# Recognition of a DUF1367 family protein by a helical minibinder

The target is a DUF1367 family protein from Burkholderiales, and the sequence used here may represent a single domain.

Target sequence: MSKVVITKDRQGKLCGLDPAGQRAYAKWRKLVLDLPVGQTLTFSYRLARSPRHHRLFFAKLQELLRRTEAFQVMDHLRHWVVMGAGYADFVPGVDGTPNAIPRSIDFDSLDEVEFSELHRAVDAFLWTERAHVALWPELSAQQRWDCMDSFMKTFER

The starting binder, a minibinder of 89 residues, has this sequence: MSEEEREERRRRREELREKMKEELEEIKELLEEAKETGDLELLEKVAKAIFSFGKSLRISLNSPPIMTIALDVMWDIRQLYEKLKKEQQ

Folding the sequences together gives this model.
């Protein structure tokens, strides 16, 4: 399966996005131009967007990162919430016991329905006691709940 | 695909969802027994069961809500396993 990113330059001419993308575009263009008479080609497309919802989600994780000492790297926190939300694969651990890894998710490729489902699942995970204990192991159960409630209210309207 | 085929697929998915929830509950019951008895051999059987369950779920339903419950069970198994291994030393 091939992925081709197509854009227009300042003159309105179709092109690839960068040097590597230009090679993919050229291959795609040749495939289309060389299509024999009477043959068909099917393809799928997606308009790349940077939706406000995506930015809100990552801003939300950035704030959570600031409020906990459990994680110092955004990618670690992001992978953790994805796995906690149930987007995971079971794998053997290095010691042979069962373990899990987060499912690889290309956030730029999710449509709004898929992203909303992910975000909702992440929120549900963050409201679990297990998540609270992991984020604030030094606090009491009531203090942990208060921290999560305060955090969530920052992003409510 | 016909309307009848679409309805049949939906019914089969709902049946599979209920079956997998029942299987997960059975695994949770065995885990509670392992907690009460401290039986490491039983715990190893439970760990094998949850691992197979998680792989089957991922391939069939791929349900994040059911997977979150399965992950909680797996975490409890790992914690109990570490506790029991320490007690054997």
């Amino acid at each position: 399966m091939s992925k081709v990113v197509i854009t227009k330059d300042r003159q309105g001419k179709l092109c690839g996005l960068d040097p590597a993308g230009q090679r993919a575009y050229a291959k795609w263009r040749k495939l289309v131009l060389d299509l024999p008479v009477g043959q068909t080609l099917t393809f799928s497309y997606r308009l790349a967007r940077s939706p406000r919802h995506h930015r809100l989600f990552f801003a939300k994780l950035q704030e959570l990162l600031r409020r906990t000492e459990a994680f110092q790297v955004m990618d670690h926190l992001r992978h953790w919430v994805v796995m906690g939300a149930g987007y995971a694969d079971f794998v053997p651990g290095v010691d042979g016991t069962p373990n899990a890894i987060p499912r690889s998710i290309d956030f730029d490729s999710l449509d709004e329905v898929e992203f909303s489902e992910l975000h909702r699942a992440v929120d549900a995970f963050l409201w679990t006691e297990r998540a609270h204990v992991a984020l604030w192991p030094e606090l009491s159960a009531q203090q942990r709940w208060d921290c999560m409630d305060s955090f969530m209210k920052t992003f409510e309207r | 695909m016909s309307e009848e085929e679409r309805e049949e697929r939906r019914r089969r998915r709902e049946e599979l969802r209920e079956k997998m929830k029942e299987e997960l509950e059975e695994i949770k019951e065995l885990l509670e027994e392992a907690k009460e008895t401290g039986d490491l051999e039983l715990l190893e059987k439970v760990a094998k069961a949850i691992f197979s369950f998680g792989k089957s779920l991922r391939i069939s339903l791929n349900s994040p809500p059911i997977m979150t419950i399965a992950l909680d069970v797996m975490w409890d198994i790992r914690q109990l396993y570490e506790k029991l291994k320490k007690e054997q030393q």

The site on the target runs from helical residues Met83 to Ala85, through a loop at Gly86 and Tyr87, into strands spanning Ala88 to Pro92 and Thr97 to Ala100. It also includes Asp95 and Arg103, both in loops, and the helical Arg130. The binder faces it mainly with its second and third helices.

All structures and binding outcomes here come from calculation, with nothing measured. Each design is made from, and compared with, the best one so far, called the parent sequence.

## 1. P64A/T68G/M74H

The triple mutation P64A/T68G/M74H is predicted to be severely damaging. In the parent's third helix, Pro64 rests on the target's Gly86 and Tyr87, Thr68 on Ala85, and Met74 on Phe90, Pro98 and Asn99. The variant has no reliable modelled arrangement on the target. Smaller side chains, a helix-weakening glycine and a polar histidine could each contribute, but their effects cannot be separated.

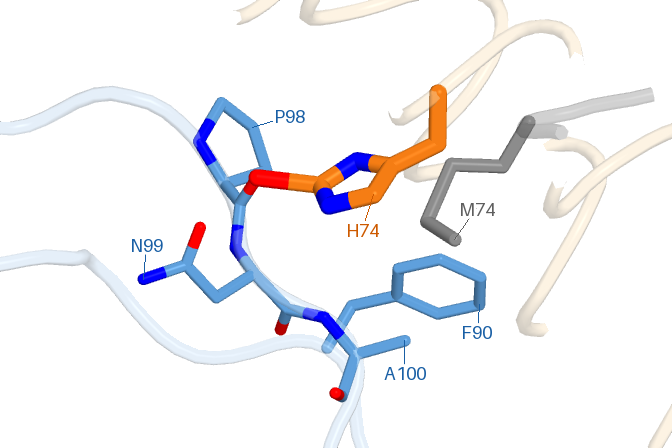
M74H beside target Phe90, Pro98, Asn99 and Ala100, with the old side chain gray, the new one orange and target residues blue. Dashes in these pictures mark polar contacts in a single prediction; the discussion ignores those that don't recur across predictions.

## 2. F51Q

F51Q is predicted to be tolerated, with little change either way. Phe51, in the binder's second helix, covers the target's Phe90, Val91, Pro92 and Pro98. Glutamine still reaches Phe90 and Pro98, and binder Ala70 now packs against Phe90, perhaps offsetting the loss. An aromatic ring seems dispensable here, but with no gain the parent sequence stays.

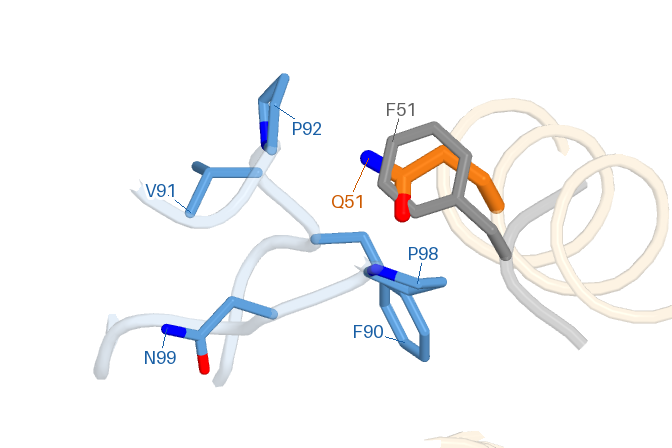
F51Q with target Phe90, Val91, Pro92, Pro98 and Asn99.

## 3. M67Q

With M67Q, the modelled interaction gets weaker. Met67 of the binder's third helix lies against the target's Gly86 and Phe90, and the variant cannot be placed with confidence. Glutamine is similar in length, which suggests that its polar amide is the difficulty on this nonpolar surface.

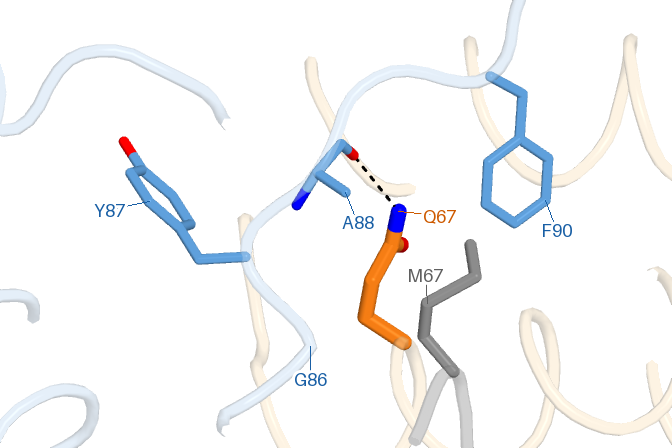
M67Q with target Gly86, Tyr87, Ala88 and Phe90.

## 4. F51Y/G54R/D72E

F51Y/G54R/D72E comes out far behind in the prediction. In the parent, Phe51 covers the target's strand surface, Gly54 grazes Phe90, and Asp72 forms a salt bridge with Arg130. No dependable binding geometry emerges for the variant. A long, charged arginine in place of glycine could crowd Phe90, though this design isolates none of its mutations.

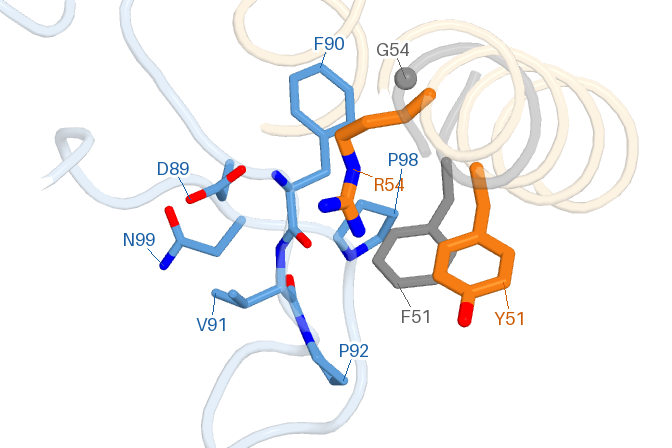
F51Y/G54R laid onto the parent's pose, with target Asp89, Phe90, Val91, Pro92, Pro98 and Asn99.

## 5. K55Q

K55Q leaves the predicted interaction essentially unchanged. Lys55, in the binder's second helix, has no persistent contact with the target, and glutamine only brushes Phe90. The position appears peripheral, and the mutation is not kept.

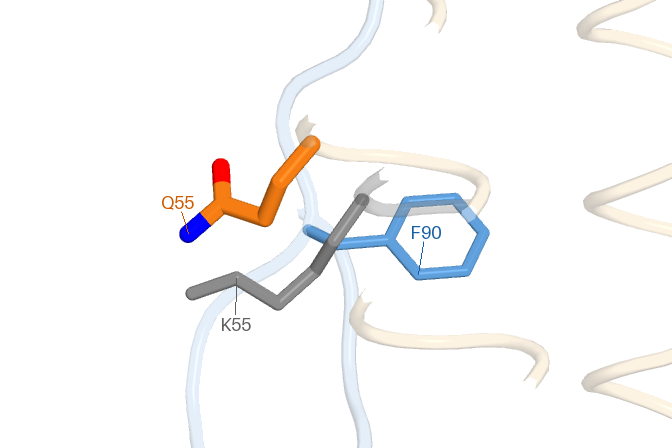
K55Q with target Phe90.

## 6. F51S/R58F/T68G

F51S/R58F/T68G is predicted to destabilize the complex greatly. It removes the binder's aromatic ring over the strands, the Arg58 salt bridge to target Asp89, and the Thr68 side chain against target Ala85. The variant's position on the target is uncertain, and this design alone cannot show which loss matters most.

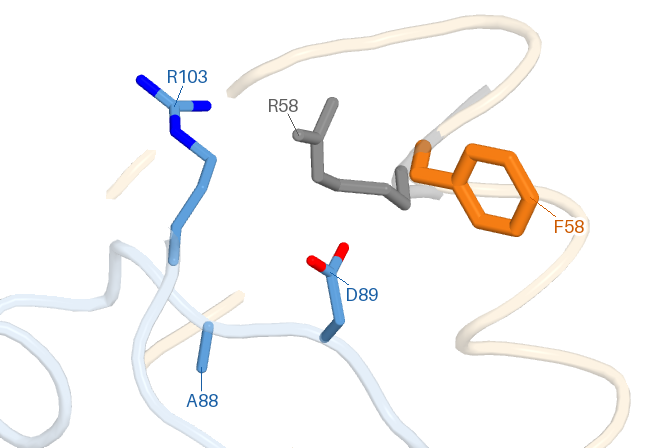
R58F laid onto the parent's pose, with target Ala88, Asp89 and Arg103.

## 7. R58F

On its own, R58F is predicted to be highly damaging. Arg58, in the binder's second helix, packs against the target's Asp89 and Arg103, pairing with the first despite the like charge of the second. With phenylalanine, no convincing complex is modelled. Losing the salt bridge and setting a nonpolar ring among charges probably outweighs any relief from repulsion. This mutation could suffice to explain design 6.

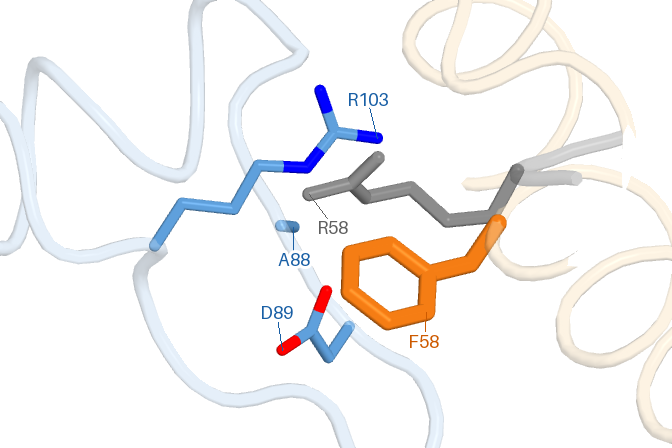
R58F with target Ala88, Asp89 and Arg103.

## 8. D72E

D72E comes out about level with the parent in the prediction. Asp72, in the binder's third helix, forms a salt bridge with target Arg130, whereas the longer glutamate makes only glancing contact. Binder Thr68 also loses its packing on Ala85. Neither contact seems essential, perhaps in part because binder Asp76 also pairs with Arg130 in the parent. Asp72 is retained.

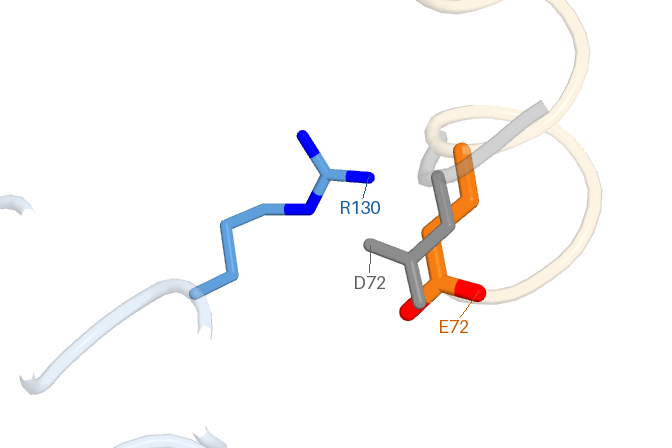
D72E with target Arg130.

## 9. Y81E

Y81E is predicted to destabilize the complex. Tyr81, late in the binder's third helix, leans on the target's Thr97, and the glutamate variant finds no well-defined placement. The loss of packing may matter, as may the arrival of a negative charge near the part of the target that carries Asp95.

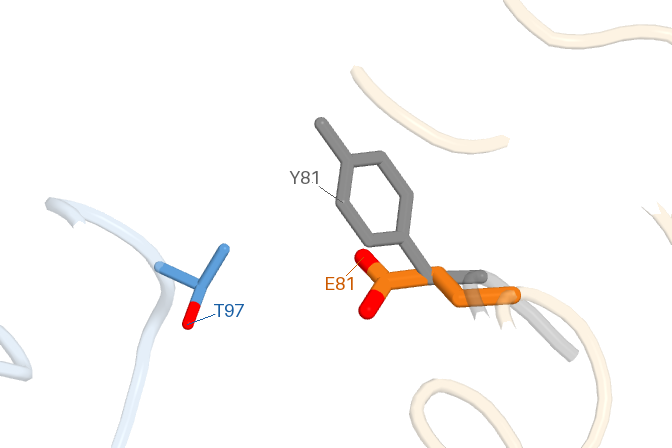
Y81E laid onto the parent's pose, with target Thr97.

## 10. L71Y

The modelled interaction gets much weaker with L71Y. Leu71 sits in the middle of the binder's third helix, nestled among the target's Met83, Ala88 and Phe90. The variant yields no trustworthy complex. A plausible reason is that this space suits a compact aliphatic group and cannot accommodate a long, rigid ring with a polar tip.

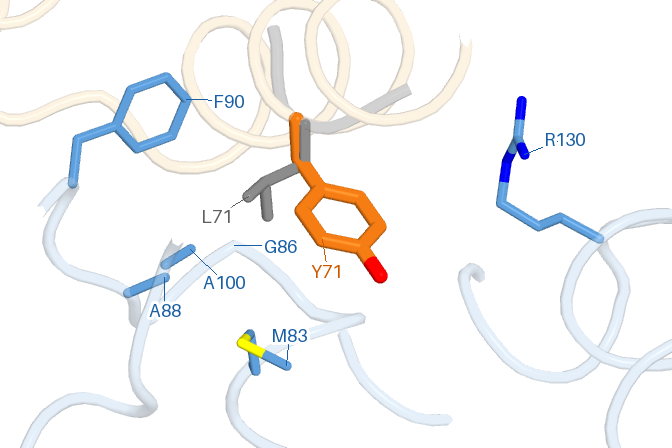
L71Y laid onto the parent's pose, with target Met83, Gly86, Ala88, Phe90, Ala100 and Arg130.

## 11. R78S

R78S comes out behind in the prediction. From the binder's third helix, Arg78 hydrogen-bonds to the target's Thr97 and to the backbone of Pro98. The serine variant has no settled position on the target, presumably because so short a side chain cannot reach these partners.

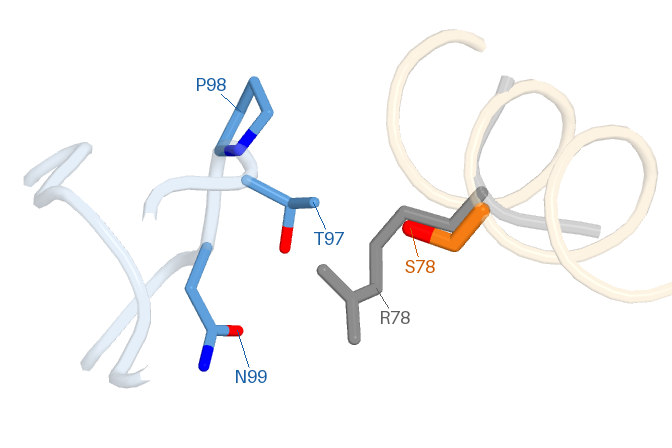
R78S with target Thr97, Pro98 and Asn99.

## 12. Q79E

Q79E is predicted to stabilize the complex substantially. Gln79, in the binder's third helix, makes no lasting target contact, but glutamate forms a salt bridge with Arg130, joining binder Asp72 and Asp76. The side chain hardly changes shape, so the added charge is the likely source of the gain. Binder Tyr81 loses its packing on Thr97, suggesting that charge mattered more than lost packing in design 9. This design becomes the parent sequence.

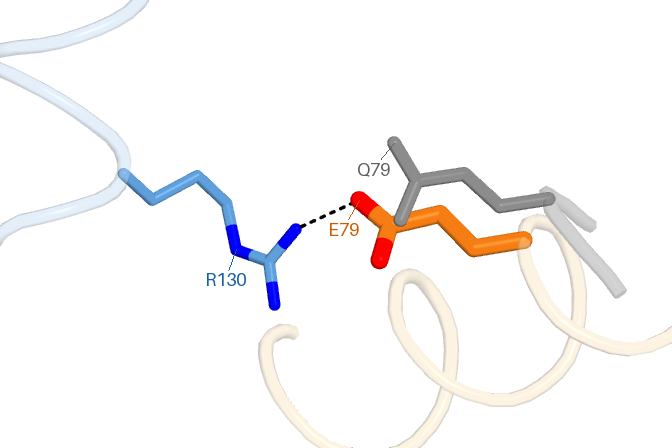
Q79E with target Arg130.

## 13. F51Y/M74L/Y81H

F51Y/M74L/Y81H is predicted to be strongly advantageous. Tyr51 keeps the phenylalanine's contacts with the target's Phe90, Val91, Pro92 and Pro98, and Leu74 keeps the methionine's with Phe90, Pro98, Asn99 and Ala100. His81 hydrogen-bonds to Thr97, which Tyr81 no longer steadily touched. Binder Arg78 shifts its own Thr97 hydrogen bond to that residue's backbone, gains a salt bridge with Asp95 and packs against Asn99.

The richer polar network and the less flexible leucine may both help, but no single mutation can be credited. All three join Q79E in the new parent sequence. With F51Y accepted here and D72E tolerated alone, G54R becomes the likeliest cause of the result in design 4.

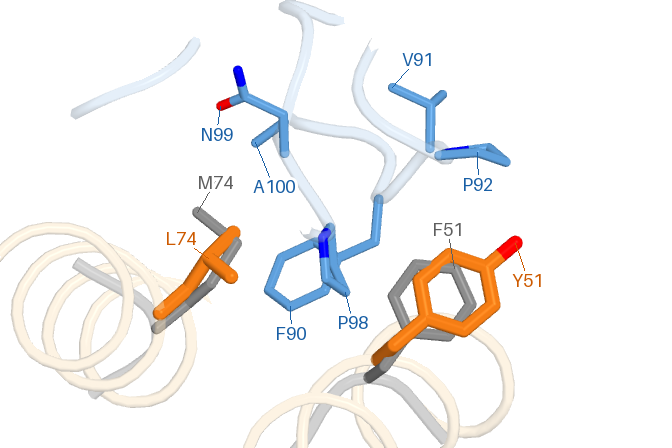
F51Y/M74L with target Phe90, Val91, Pro92, Pro98, Asn99 and Ala100.

## 14. P64I

P64I makes the modelled interaction far weaker. Pro64, at the start of the binder's third helix, packs against the target's Gly86 and Tyr87, while isoleucine merely skims Ala85 and Ala121. Farther along the helix, Trp75, Asp76 and Glu79 all lose their hold on target Arg130. Such distant losses suggest that proline helps to seat the whole helix.

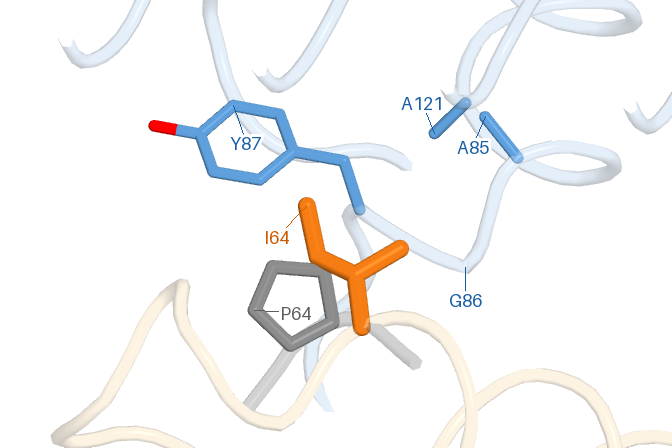
P64I with target Ala85, Gly86, Tyr87 and Ala121.

## 15. A70L

A70L falls far behind in the prediction. Ala70, in the binder's third helix, lies just within reach of target Phe90, and the leucine variant cannot be docked with any assurance. The light contact apparently does not signal spare room: a larger group may collide with Phe90 or disturb the packing between the binder's helices.

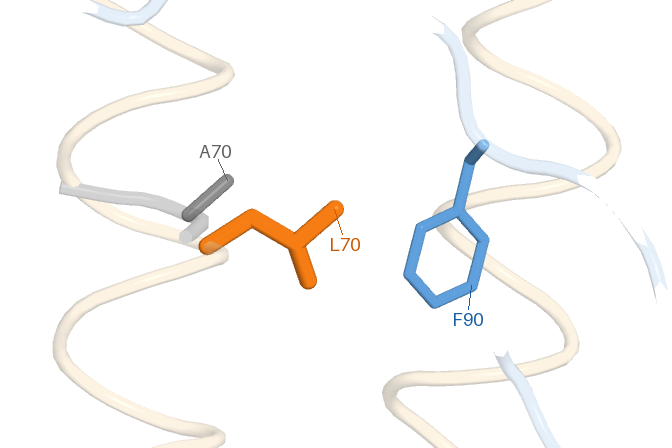
A70L with target Phe90.

## 16. Y51K/R58N/R78K

Y51K/R58N/R78K is predicted to be very damaging. Of the tyrosine's target contacts, Lys51 keeps only Pro98. Asn58 hydrogen-bonds to Asp89 and the Ala88 backbone but cannot form a salt bridge. Lys78 retains the hydrogen bond to the Pro98 backbone while losing Asp95, Thr97 and Asn99, and binder Trp75 slips off Met83. Both packing and charge pairing are reduced, and the share of each mutation is unknown.

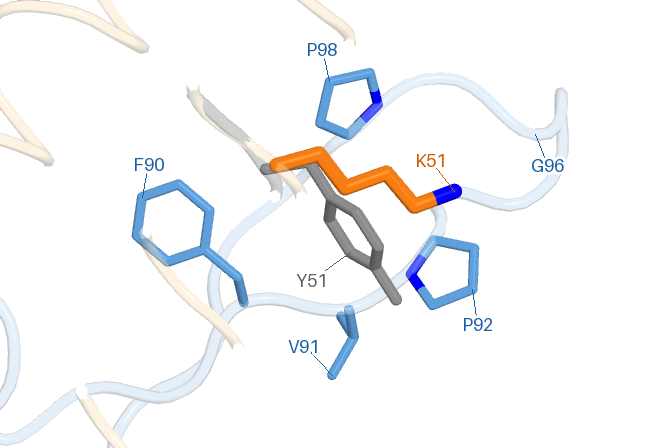
Y51K with target Phe90, Val91, Pro92, Gly96 and Pro98.

## The final design

The best design is number 13, which carries F51Y/M74L/Q79E/Y81H. It is predicted to bind far better than the starting sequence, with a confidently modelled interface.

Final sequence: MSEEEREERRRRREELREKMKEELEEIKELLEEAKETGDLELLEKVAKAIYSFGKSLRISLNSPPIMTIALDVLWDIRELHEKLKKEQQ

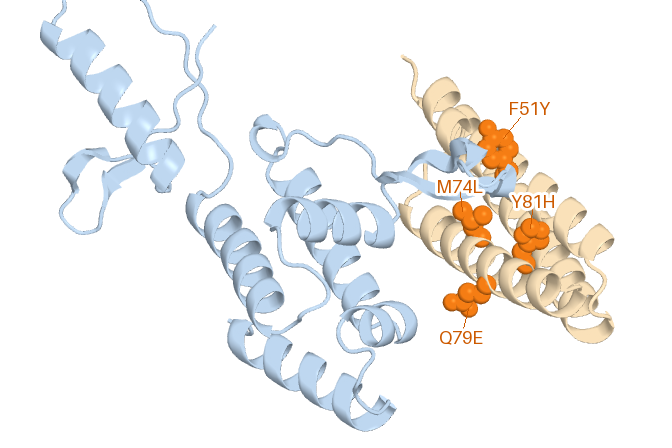
The whole final complex, with the target pale blue, the binder pale orange and the side chains that differ from the start as orange spheres.

## What the target asks of a binder

The predictions favor a closely fitted nonpolar center around the target's Phe90, supplied by binder Met67, Leu71 and Leu74, with Pro64 against the Gly86–Tyr87 loop. Position 51 is more permissive: the best design has tyrosine, but glutamine is tolerated in the starting sequence.

Around this center they favor complementary polar groups. Binder Arg58 pairs with target Asp89, and Arg78 reaches Asp95 and the Thr97–Pro98 backbone, with His81 hydrogen-bonding alongside. The target's Arg130 is best met by Trp75 and an acidic cluster of Asp72, Asp76 and especially Glu79.

On the binder, the predictions argue against added bulk at 70, 71 and probably 54, a polar amide at 67, isoleucine at 64, a negative charge at 81, and trading the arginines at 58 and 78 for nonpolar or short side chains.